The target is holo-[acyl-carrier-protein] synthase from Nitrosomonas eutropha.

Target sequence: MIYGIGTDLVDPARIAGSLERYGERFARRVLADSEWSEYVRQTRPEVFLAKRFAAKEAFSKAVGTGLRTPVMFGNIAVQHDTQGKPYFEFHQELIDWIGQRGIVSHHLSISDELTLASAFVVLEK

Starting minibinder sequence: QELTEEEKDELVDDVVIMFIIYYIAGGRAPSDEAMVEQAVEFLREEDGVEEGPVVRRLARRALRIFKKEVAEENQ

A model of the two together, with the target as the first chain:
């Protein structure tokens, strides 16, 4: 059964503005620690962050709480399988929280154009 | 313990970044008072900073900076 769904759109230009002003402090609020090594290698960091932002915000909408502890960007990592399909990895605090709500699986899709990043999340119970 | 001016500036930046993230996420802006209370709680939880008059002044400063940045973005 479907627990919830969420979608989000992020303009990389908004990310670029914040990144210019606050640098790595902004990026570290968007990323989990496990995503940092990939982030620092990016030639288009605003696009990378926009995609991660959109994915994590879509998740926060799918769970129905929005961003609030333990549903925080630092507790959510986006990883990719061998075929390049994105999926979430969660910190333990969030894993426990998700399990208590009866959520058993998730699906994540991320798309981008030069002007927008988009994400769609489905949670199953 | 007294916060240095550098420490105050860093806390203000942390709060501004938190406001920006919620704004980009499309959250509805509550009242100014609600945003200040949210910032005070954020500083307590994330930075371990005790609530009080100084912390509330930092939160209000961050809110003013955030509002100015949003106004400039929309011009």
């Amino acid at each position: 059964m479907i627990y919830g769904i969420g979608t989000d759109l992020v303009d990389p230009a908004r990310i670029a503005g914040s990144l210019e002003r606050y640098g790595e402090r902004f990026a570290r609020r968007v990323l989990a620690d496990s995503e940092w090594s990939e982030y620092v290698r990016q030639t288009r960091p605003e696009v990378f962050l926009a995609k991660r932002f959109a994915a994590k915000e879509a998740f926060s909408k799918a769970v129905g709480t929005g961003l609030r502890t333990p549903v925080m960007f630092g507790n959510i990592a986006v990883q990719h399988d061998t075929q390049g399909k994105p999926y979430f990895e969660f910190h333990q605090e969030l894993i426990d929280w998700i399990g208590q709500r009866g959520i058993v699986s998730h699906h994540l899709s991320i798309s981008d154009e030069l002007t927008l990043a988009s994400a769609f999340v489905v949670l199953e119970k | 313990q007294e916060l240095t001016e550098e420490e105050k500036d860093e806390l203000v930046d942390d709060v501004v970044i938190m406001f920006i993230i919620y704004y980009i996420a499309g959250g509805r802006a509550p009242s100014d008072e609600a945003m200040v209370e949210q910032a005070v709680e954020f500083l307590r939880e994330e930075d371990g900073v005790e609530e009080g008059p100084v912390v509330r002044r930092l939160a209000r400063r961050a809110l003013r900076i955030f509002k100015k940045e949003v106004a400039e973005e929309n011009q």

All structures and changes in binding described here are computed predictions, and none is a laboratory measurement.

## Candidate 1

Q: What does Asp13Met, in the binder's first helix, do to the starting design?

A: Predicted binding is essentially unchanged, so the starting sequence remains the working design. Asp13 rests against target Tyr22, and the longer methionine also reaches target Arg25. Nearby, binder Glu10 gains a salt bridge to that arginine, and binder Ile21 and Ile24 meet target Phe26. Extra contacts alone do not guarantee a gain.

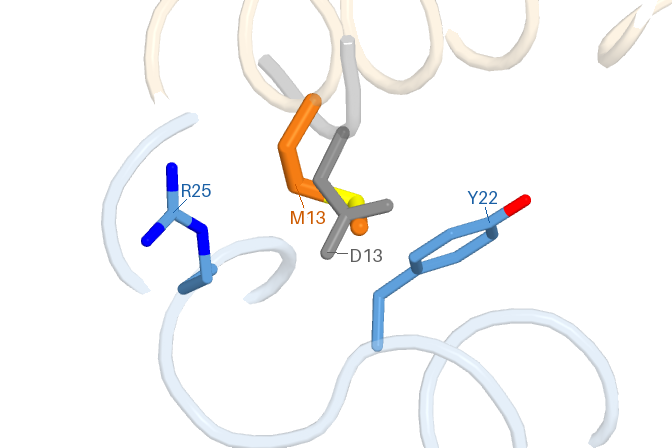
Asp13Met beside target Tyr22 and Arg25, with the old side chain gray, the new one orange and the target's residues blue. These views use one predicted model apiece and draw its polar contacts as dashes; the description keeps to bonds found in a majority of the models.

## Candidate 2

Q: How does Glu10Trp+Glu73Ile fare, replacing acids in the first and third helices with hydrophobic residues?

A: It comes out level in the prediction and is not kept. Tryptophan preserves the contact with target Arg25, including a backbone hydrogen bond that needs no particular side chain. Ile73 gives up the salt bridge to target Arg14, which suggests that this bridge is dispensable here.

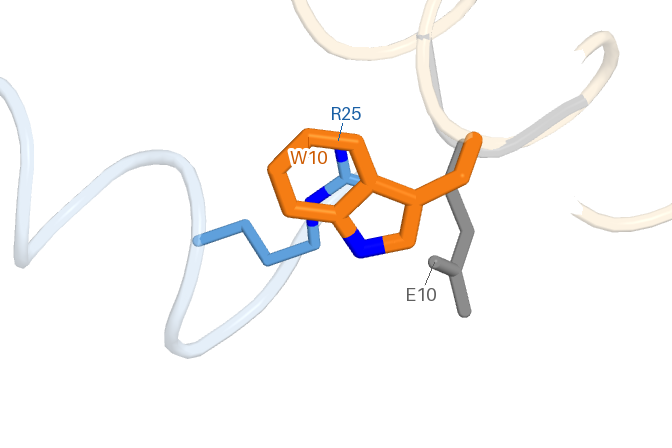
Glu10Trp next to target Arg25.

## Candidate 3

Q: What follows from Ile24Met+Val49Ile, in the first helix and a loop?

A: The predicted effect is neutral, and the working design stays. Ile24 touches target Phe53; flexible methionine also reaches target Arg14 and Ile15, with a backbone hydrogen bond to the arginine. Binder Tyr22 picks up target Met72 while binder Ala25 loses target Phe53, so gains and losses may cancel. Neither residue at position 49 engages the target steadily.

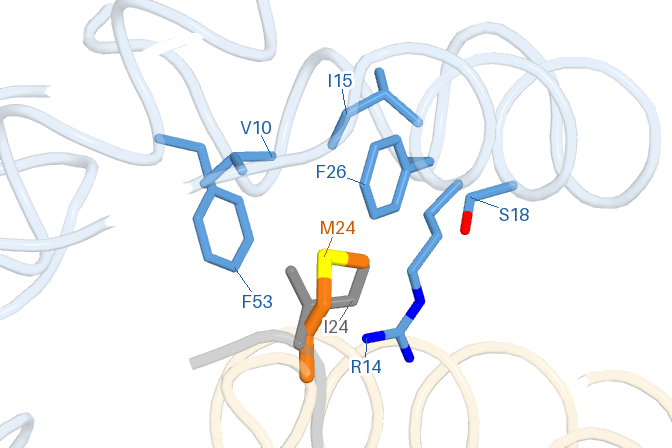
Ile24Met among target Val10, Arg14, Ile15, Ser18, Phe26 and Phe53.

## Candidate 4

Q: Tyr22Ile swaps an aromatic ring in the binder's first helix for a branched aliphatic group. What happens?

A: The candidate is about equal by the score and is set aside. Binder Tyr22 lies against target Leu67 and hydrogen-bonds to its backbone, whereas isoleucine makes no lasting contact. The tyrosine's interactions apparently contribute little.

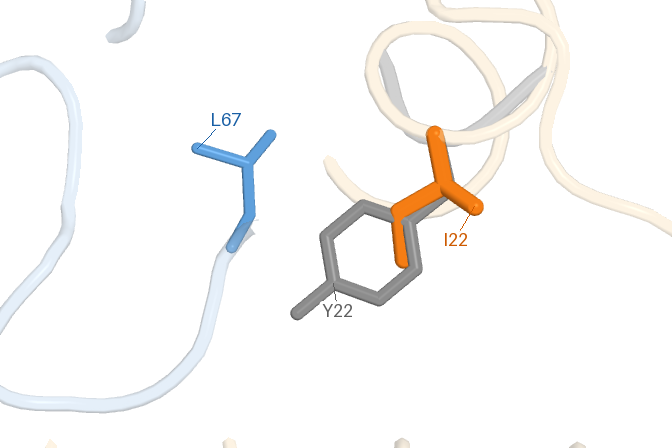
Binder mutation Tyr22Ile near target Leu67.

## Candidate 5

Q: What is the effect of Asp14Glu+Ile65Phe, which enlarges side chains in the first and third helices?

A: Predicted binding is reduced, and the pair is dropped. The longer acid at position 14 moves its salt bridge from target Arg25 to Arg29. Ile65 grazes target Tyr22, but Phe65 has no steady contact, and binder Glu69 no longer rests against that tyrosine. Either the redirected charge or the disturbance around the ring could be responsible.

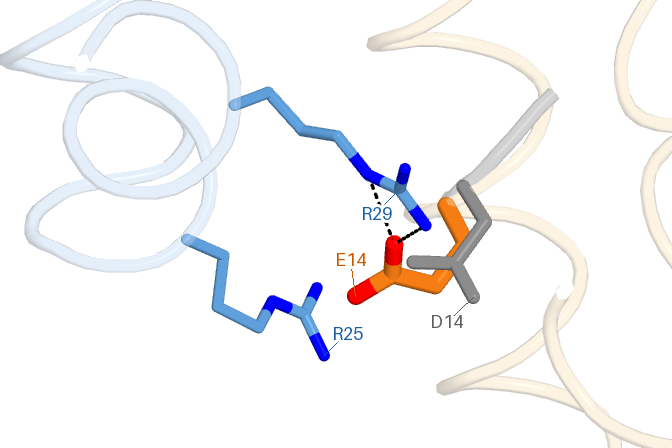
Asp14Glu with target Arg25 and Arg29.

## Candidate 6

Q: Where does Val16Tyr+Ala25Pro, both in the first helix, leave the design?

A: It comes out behind in the prediction and is not adopted. Tyr16 adds target Arg21 to valine's contact with target Tyr22, but Pro25 loses alanine's contacts with target Phe53 and Glu57. The binder shifts: its second helix meets target Arg68, Thr69 and Met72, while its Ile20, Ile24 and Glu69 lose contacts. Proline, lacking a backbone NH, may distort the helix, although the bulky tyrosine could also drive the shift.

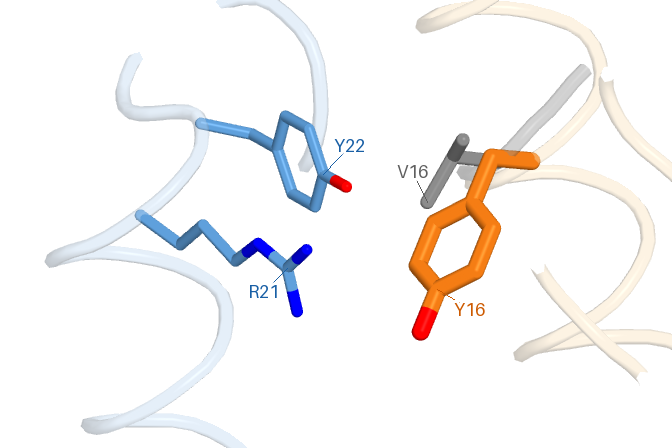
Val16Tyr alongside target Arg21 and Tyr22.

## Candidate 7

Q: Ile21Gln+Glu46Leu makes a first-helix position polar and a second-helix position nonpolar. What is the result?

A: The predicted effect is strongly negative, so the working design stands. Ile21 nestles against target Arg29, Phe53 and Phe73. Glutamine hydrogen-bonds to that arginine and its backbone but loses Phe73, while Leu46 forfeits a salt bridge to the same arginine. Binder Ala25 also leaves target Phe53. Placing an amide among aromatic rings and removing a charge partner are both plausible costs.

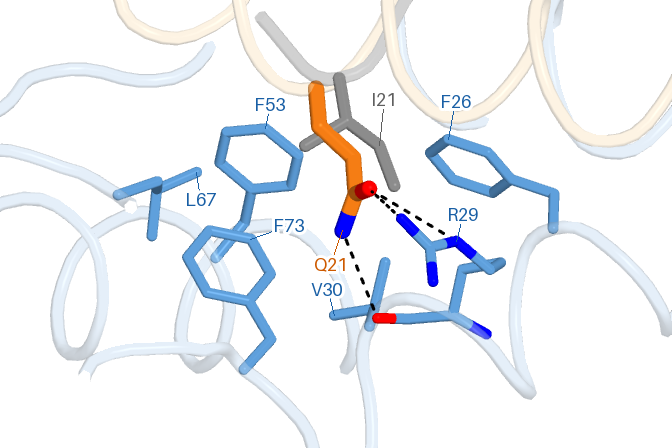
Ile21Gln amid target Phe26, Arg29, Val30, Phe53, Leu67 and Phe73.

## Candidate 8

Q: How does the design respond to Ile17Tyr+Phe42Leu, in the first and second helices?

A: It is far inferior by the score, and both mutations are discarded. Ile17 fits among target Tyr22, Arg25, Phe26 and Arg29, and binder Phe42 leans on that same Arg29. The variant cannot be placed reliably, so its contacts are unknown. Tyrosine may be too large for the site, but the loss of the Phe42 ring may matter too.

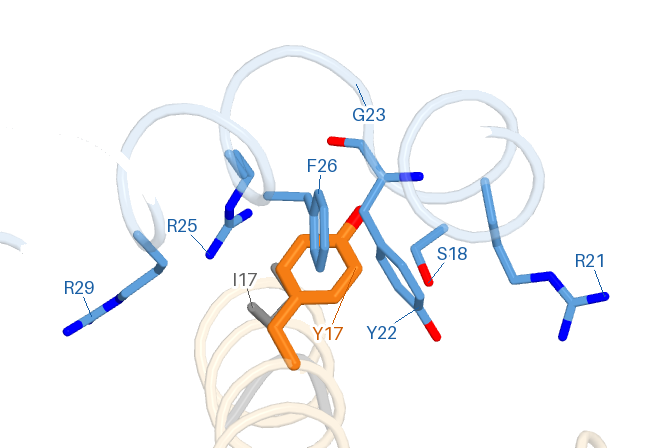
Ile17Tyr, laid onto the earlier design's pose, near target Tyr22, Arg25, Phe26 and Arg29.

## Candidate 9

Q: What about Ile17Trp+Glu69Phe, adding aromatic rings to the first and third helices?

A: This candidate falls far behind in the prediction and is rejected. Again, no dependable binding arrangement emerges. Besides replacing the enclosed Ile17, it removes an acid that forms a salt bridge with target Arg21 and a hydrogen bond with target Tyr22. Crowding at position 17 is a suspect shared with candidate 8, though neither isolates it.

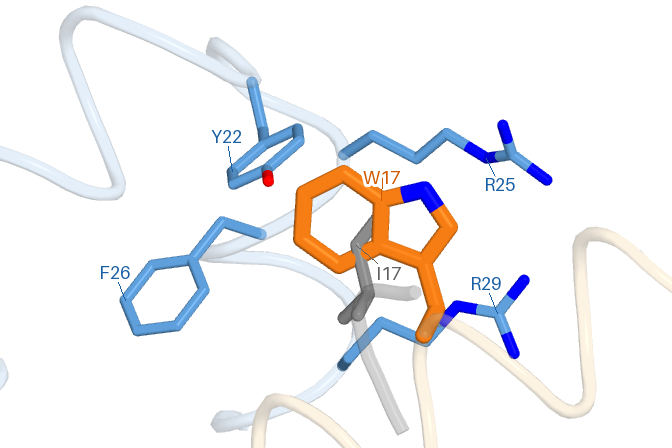
Ile17Trp with target Tyr22, Arg25, Phe26 and Arg29.

## Candidate 10

Q: What comes of Gln1His+Tyr22Arg, at the binder's amino terminus and in its first helix?

A: Predicted binding stays about the same, and neither mutation is retained. Position 1 has no stable target contact before or after. Arg22 only brushes target Leu67 and lacks tyrosine's hydrogen bond to its backbone. As in candidate 4, this binder position appears tolerant.

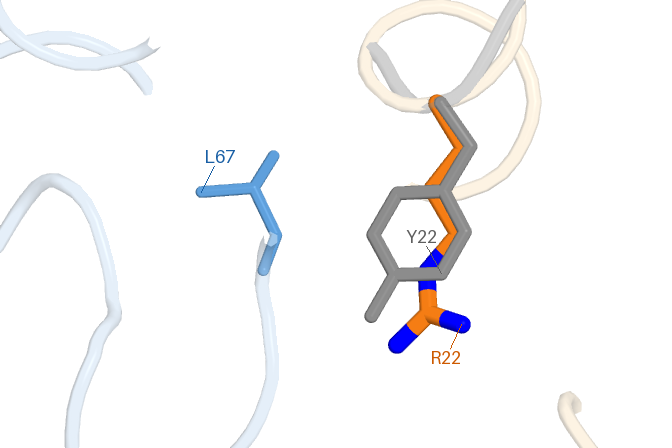
Binder mutation Tyr22Arg beside target Leu67.

## Candidate 11

Q: Gly27Gln adds a side chain to the loop after the first helix. How does it compare?

A: It comes out ahead in the prediction and becomes the working design. Glycine makes no steady contact, whereas glutamine lies against target Gly66 and Leu67 and hydrogen-bonds to the Leu67 backbone. A neutral amide suits a loop with available backbone groups, and this new attachment probably explains the gain.

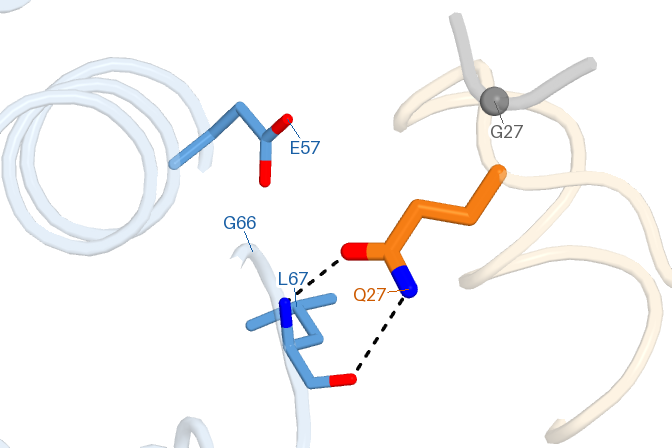
Gly27Gln near target Glu57, Gly66 and Leu67.

## Candidate 12

Q: With Gln27 in place, what does the conservative first-helix pair Glu10Asp+Leu11Ile do?

A: Predicted binding is improved, and both mutations join the working design. Position 10 stays against target Arg25, but the shorter acid forms a salt bridge in place of the backbone hydrogen bond. Binder Phe42 gains target Met72, and binder Glu46 trades its bridge to target Arg29 for a hydrogen bond to target Thr69. Better charge placement is a plausible cause. Position 11 has no steady target contact either way, yet it could help indirectly.

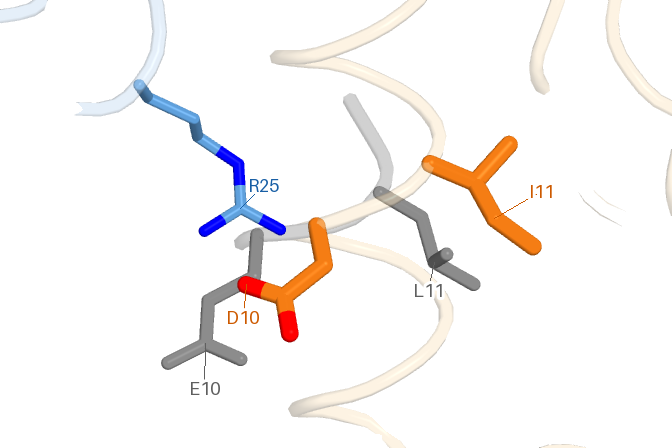
Glu10Asp+Leu11Ile with target Arg25.

## Candidate 13

Q: How does Tyr23His, a smaller ring in the first helix, perform?

A: It ties with the working design in the prediction and is not carried forward. Tyrosine rests against target Arg14, whereas histidine hydrogen-bonds to it. Binder Ile24 also reaches that arginine, and hydrogen bonds appear from binder Tyr22 to the target Leu67 backbone and from binder Gln27 to target Glu57. The new bonds may merely repay the cost of displacing water.

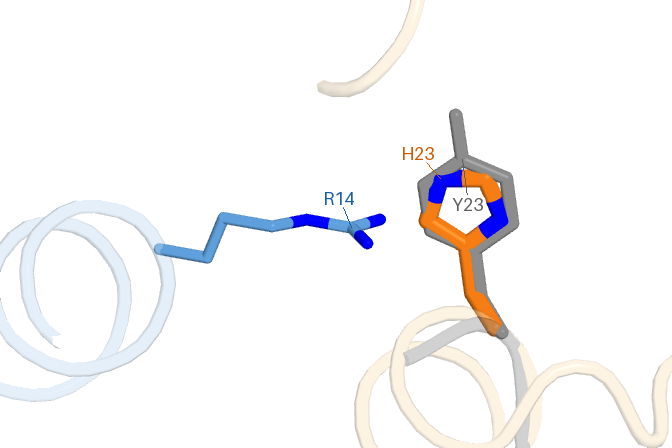
Tyr23His next to target Arg14.

## Candidate 14

Q: What happens with Ile24Thr, which keeps a branched side chain in the first helix but adds a hydroxyl?

A: The predicted effect is negative, so isoleucine stays. Its contact with target Phe53 gives way to glancing touches on target Arg14, Phe53 and Glu57. Binder Ala25 also loses that phenylalanine, though binder Tyr22 gains target Met72. Threonine is probably too small and polar to cover the aromatic surface.

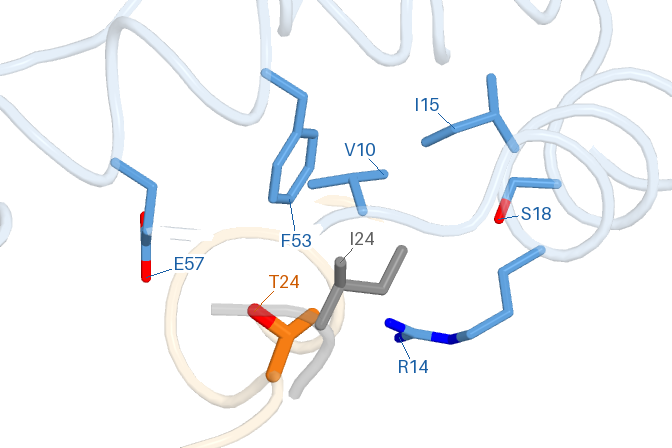
Ile24Thr among target Val10, Arg14, Ile15, Ser18, Phe53 and Glu57.

## Candidate 15

Q: What does Ile24Met+Glu69Phe yield, combining mutations in the first and third helices?

A: Predicted binding is effectively unchanged, and the pair is left out. Met24 keeps target Phe53 and adds target Arg14 and Ile15. Phe69 still touches target Arg21 but loses the salt bridge and the contacts with target Tyr22. Tolerance of Phe69 here points toward Trp17 as the trouble in candidate 9.

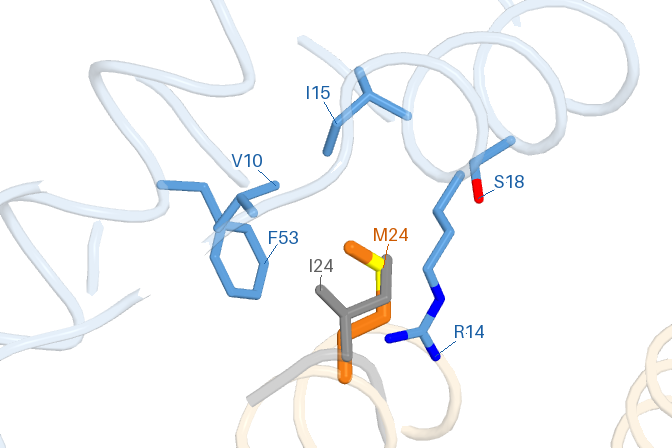
Ile24Met surrounded by target Val10, Arg14, Ile15, Ser18 and Phe53.

## Candidate 16

Q: And Glu45Asp+Glu69Phe, pairing the same phenylalanine with a shorter acid in the second helix?

A: It is on a par by the score, leaving the working design as it is. Glu45 only skims target Thr69, and aspartate settles more closely against it. Phe69 again keeps contact with target Arg21 without glutamate's polar bonds, which seem unnecessary.

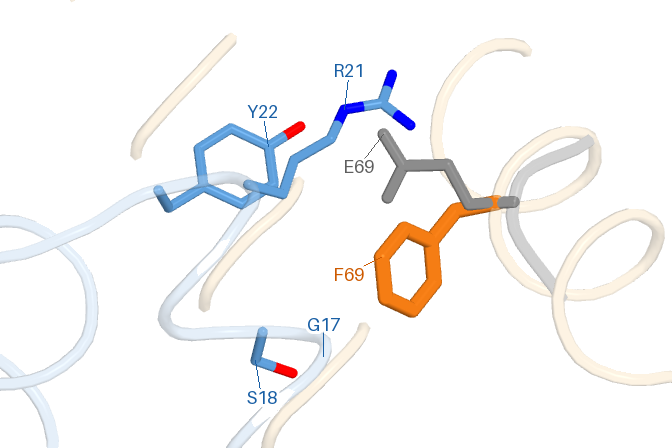
Glu69Phe near target Gly17, Ser18, Arg21 and Tyr22.

## Candidate 17

Q: What does Ile24Met do by itself?

A: Its predicted effect is neutral, and Ile24 is retained. Methionine extends beyond target Phe53 to Arg14 and Ile15, while binder Ala25 loses that phenylalanine and binder Glu45 gains a hydrogen bond to target Thr69. Together with the threonine result, this suggests that position 24 needs enough nonpolar bulk but gains nothing from further reach.

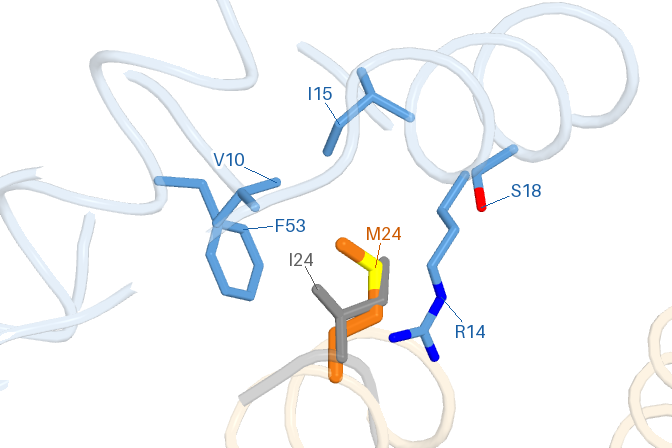
Ile24Met with target Val10, Arg14, Ile15, Ser18 and Phe53.

## Candidate 18

Q: How does Asp10Met+Glu73Phe fare, making positions in the first and third helices hydrophobic?

A: It is inferior by the score and is not kept. Met10 retains contact with target Arg25 and makes a backbone hydrogen bond, but the salt bridge passes to binder Asp13. Phe73 only grazes target Arg14, glutamate's former salt-bridge partner. Since candidate 2 tolerates losing Glu73, the loss of Asp10 is the likelier cause, though a cost from phenylalanine cannot be excluded.

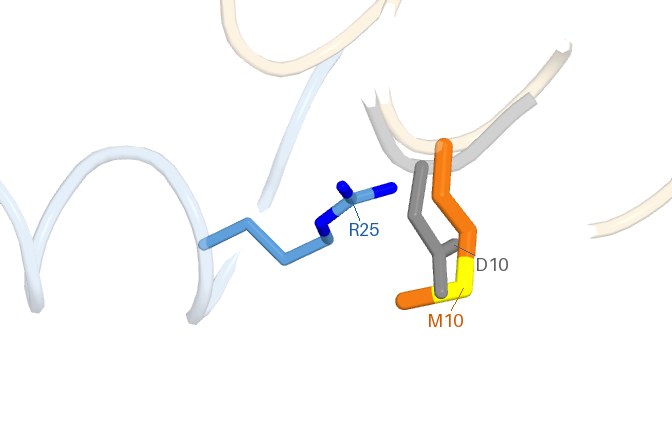
Asp10Met beside target Arg25.

## Candidate 19

Q: What results from Val16Ala+Glu69Phe, shrinking a first-helix side chain and enlarging one in the third helix?

A: The candidate comes out roughly even in the prediction and is not adopted. Val16 and Glu69 both lie against target Tyr22. Alanine scarcely reaches that ring, and Phe69 leaves it and target Arg21, merely brushing target Ser18. These contacts appear to be secondary.

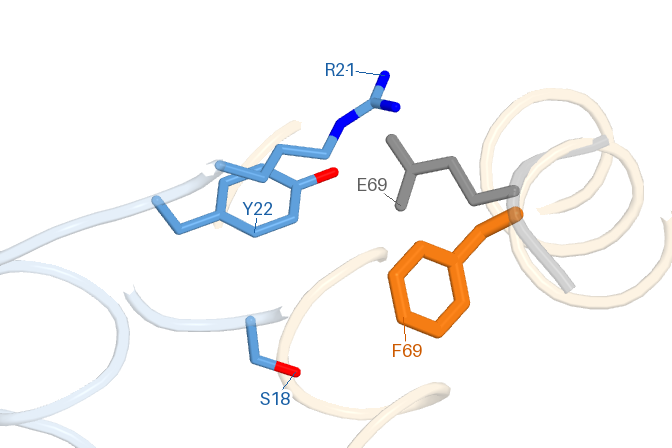
Glu69Phe alongside target Ser18, Arg21 and Tyr22.

## The final design

The best design overall is candidate 12, which carries Glu10Asp+Leu11Ile+Gly27Gln. It comes out far ahead of the start in the prediction, with a confidently modelled interface.

Final sequence: QELTEEEKDDIVDDVVIMFIIYYIAGQRAPSDEAMVEQAVEFLREEDGVEEGPVVRRLARRALRIFKKEVAEENQ

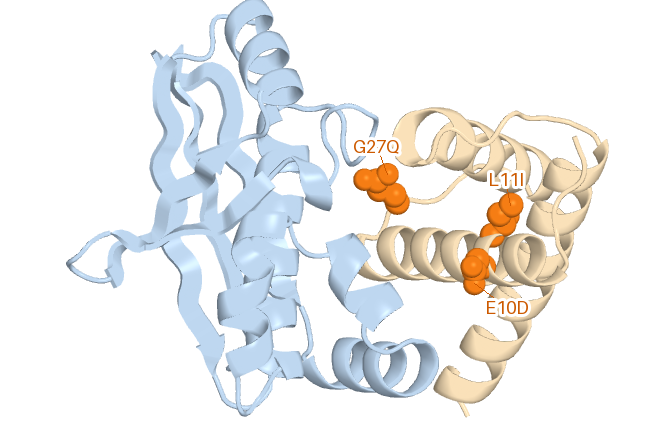
The whole final complex, with the target pale blue, the binder pale orange and the side chains that differ from the start as orange spheres.

## What this target wants from a binder

The predictions favor a first helix that presents aliphatic side chains to the target's aromatic residues. Binder Ile17 meets target Tyr22 and Phe26, Ile21 meets target Phe53 and Phe73, and Ile24 and Ala25 cover target Phe53. Position 24 accepts isoleucine or methionine.

Around this core, they favor well-placed polar groups. The clearest case is binder Gln27, bonded to the backbone of target Leu67. Binder Asp10, introduced together with Ile11, pairs with target Arg25. In the final model, binder Asp14 bridges target Arg25 and Arg29, binder Asp47 also pairs with that Arg29, and binder Phe42 and Glu46 engage the target loop around Thr69 and Met72. Binder positions 13, 22, 23 and 69 appear more forgiving.

The predictions argue against threonine at binder position 24. On the less certain evidence of paired mutations, they also disfavor large aromatics at 17, a polar residue at 21 with leucine at 46, proline at 25 with tyrosine at 16, glutamate at 14 with phenylalanine at 65, and methionine at 10 with phenylalanine at 73.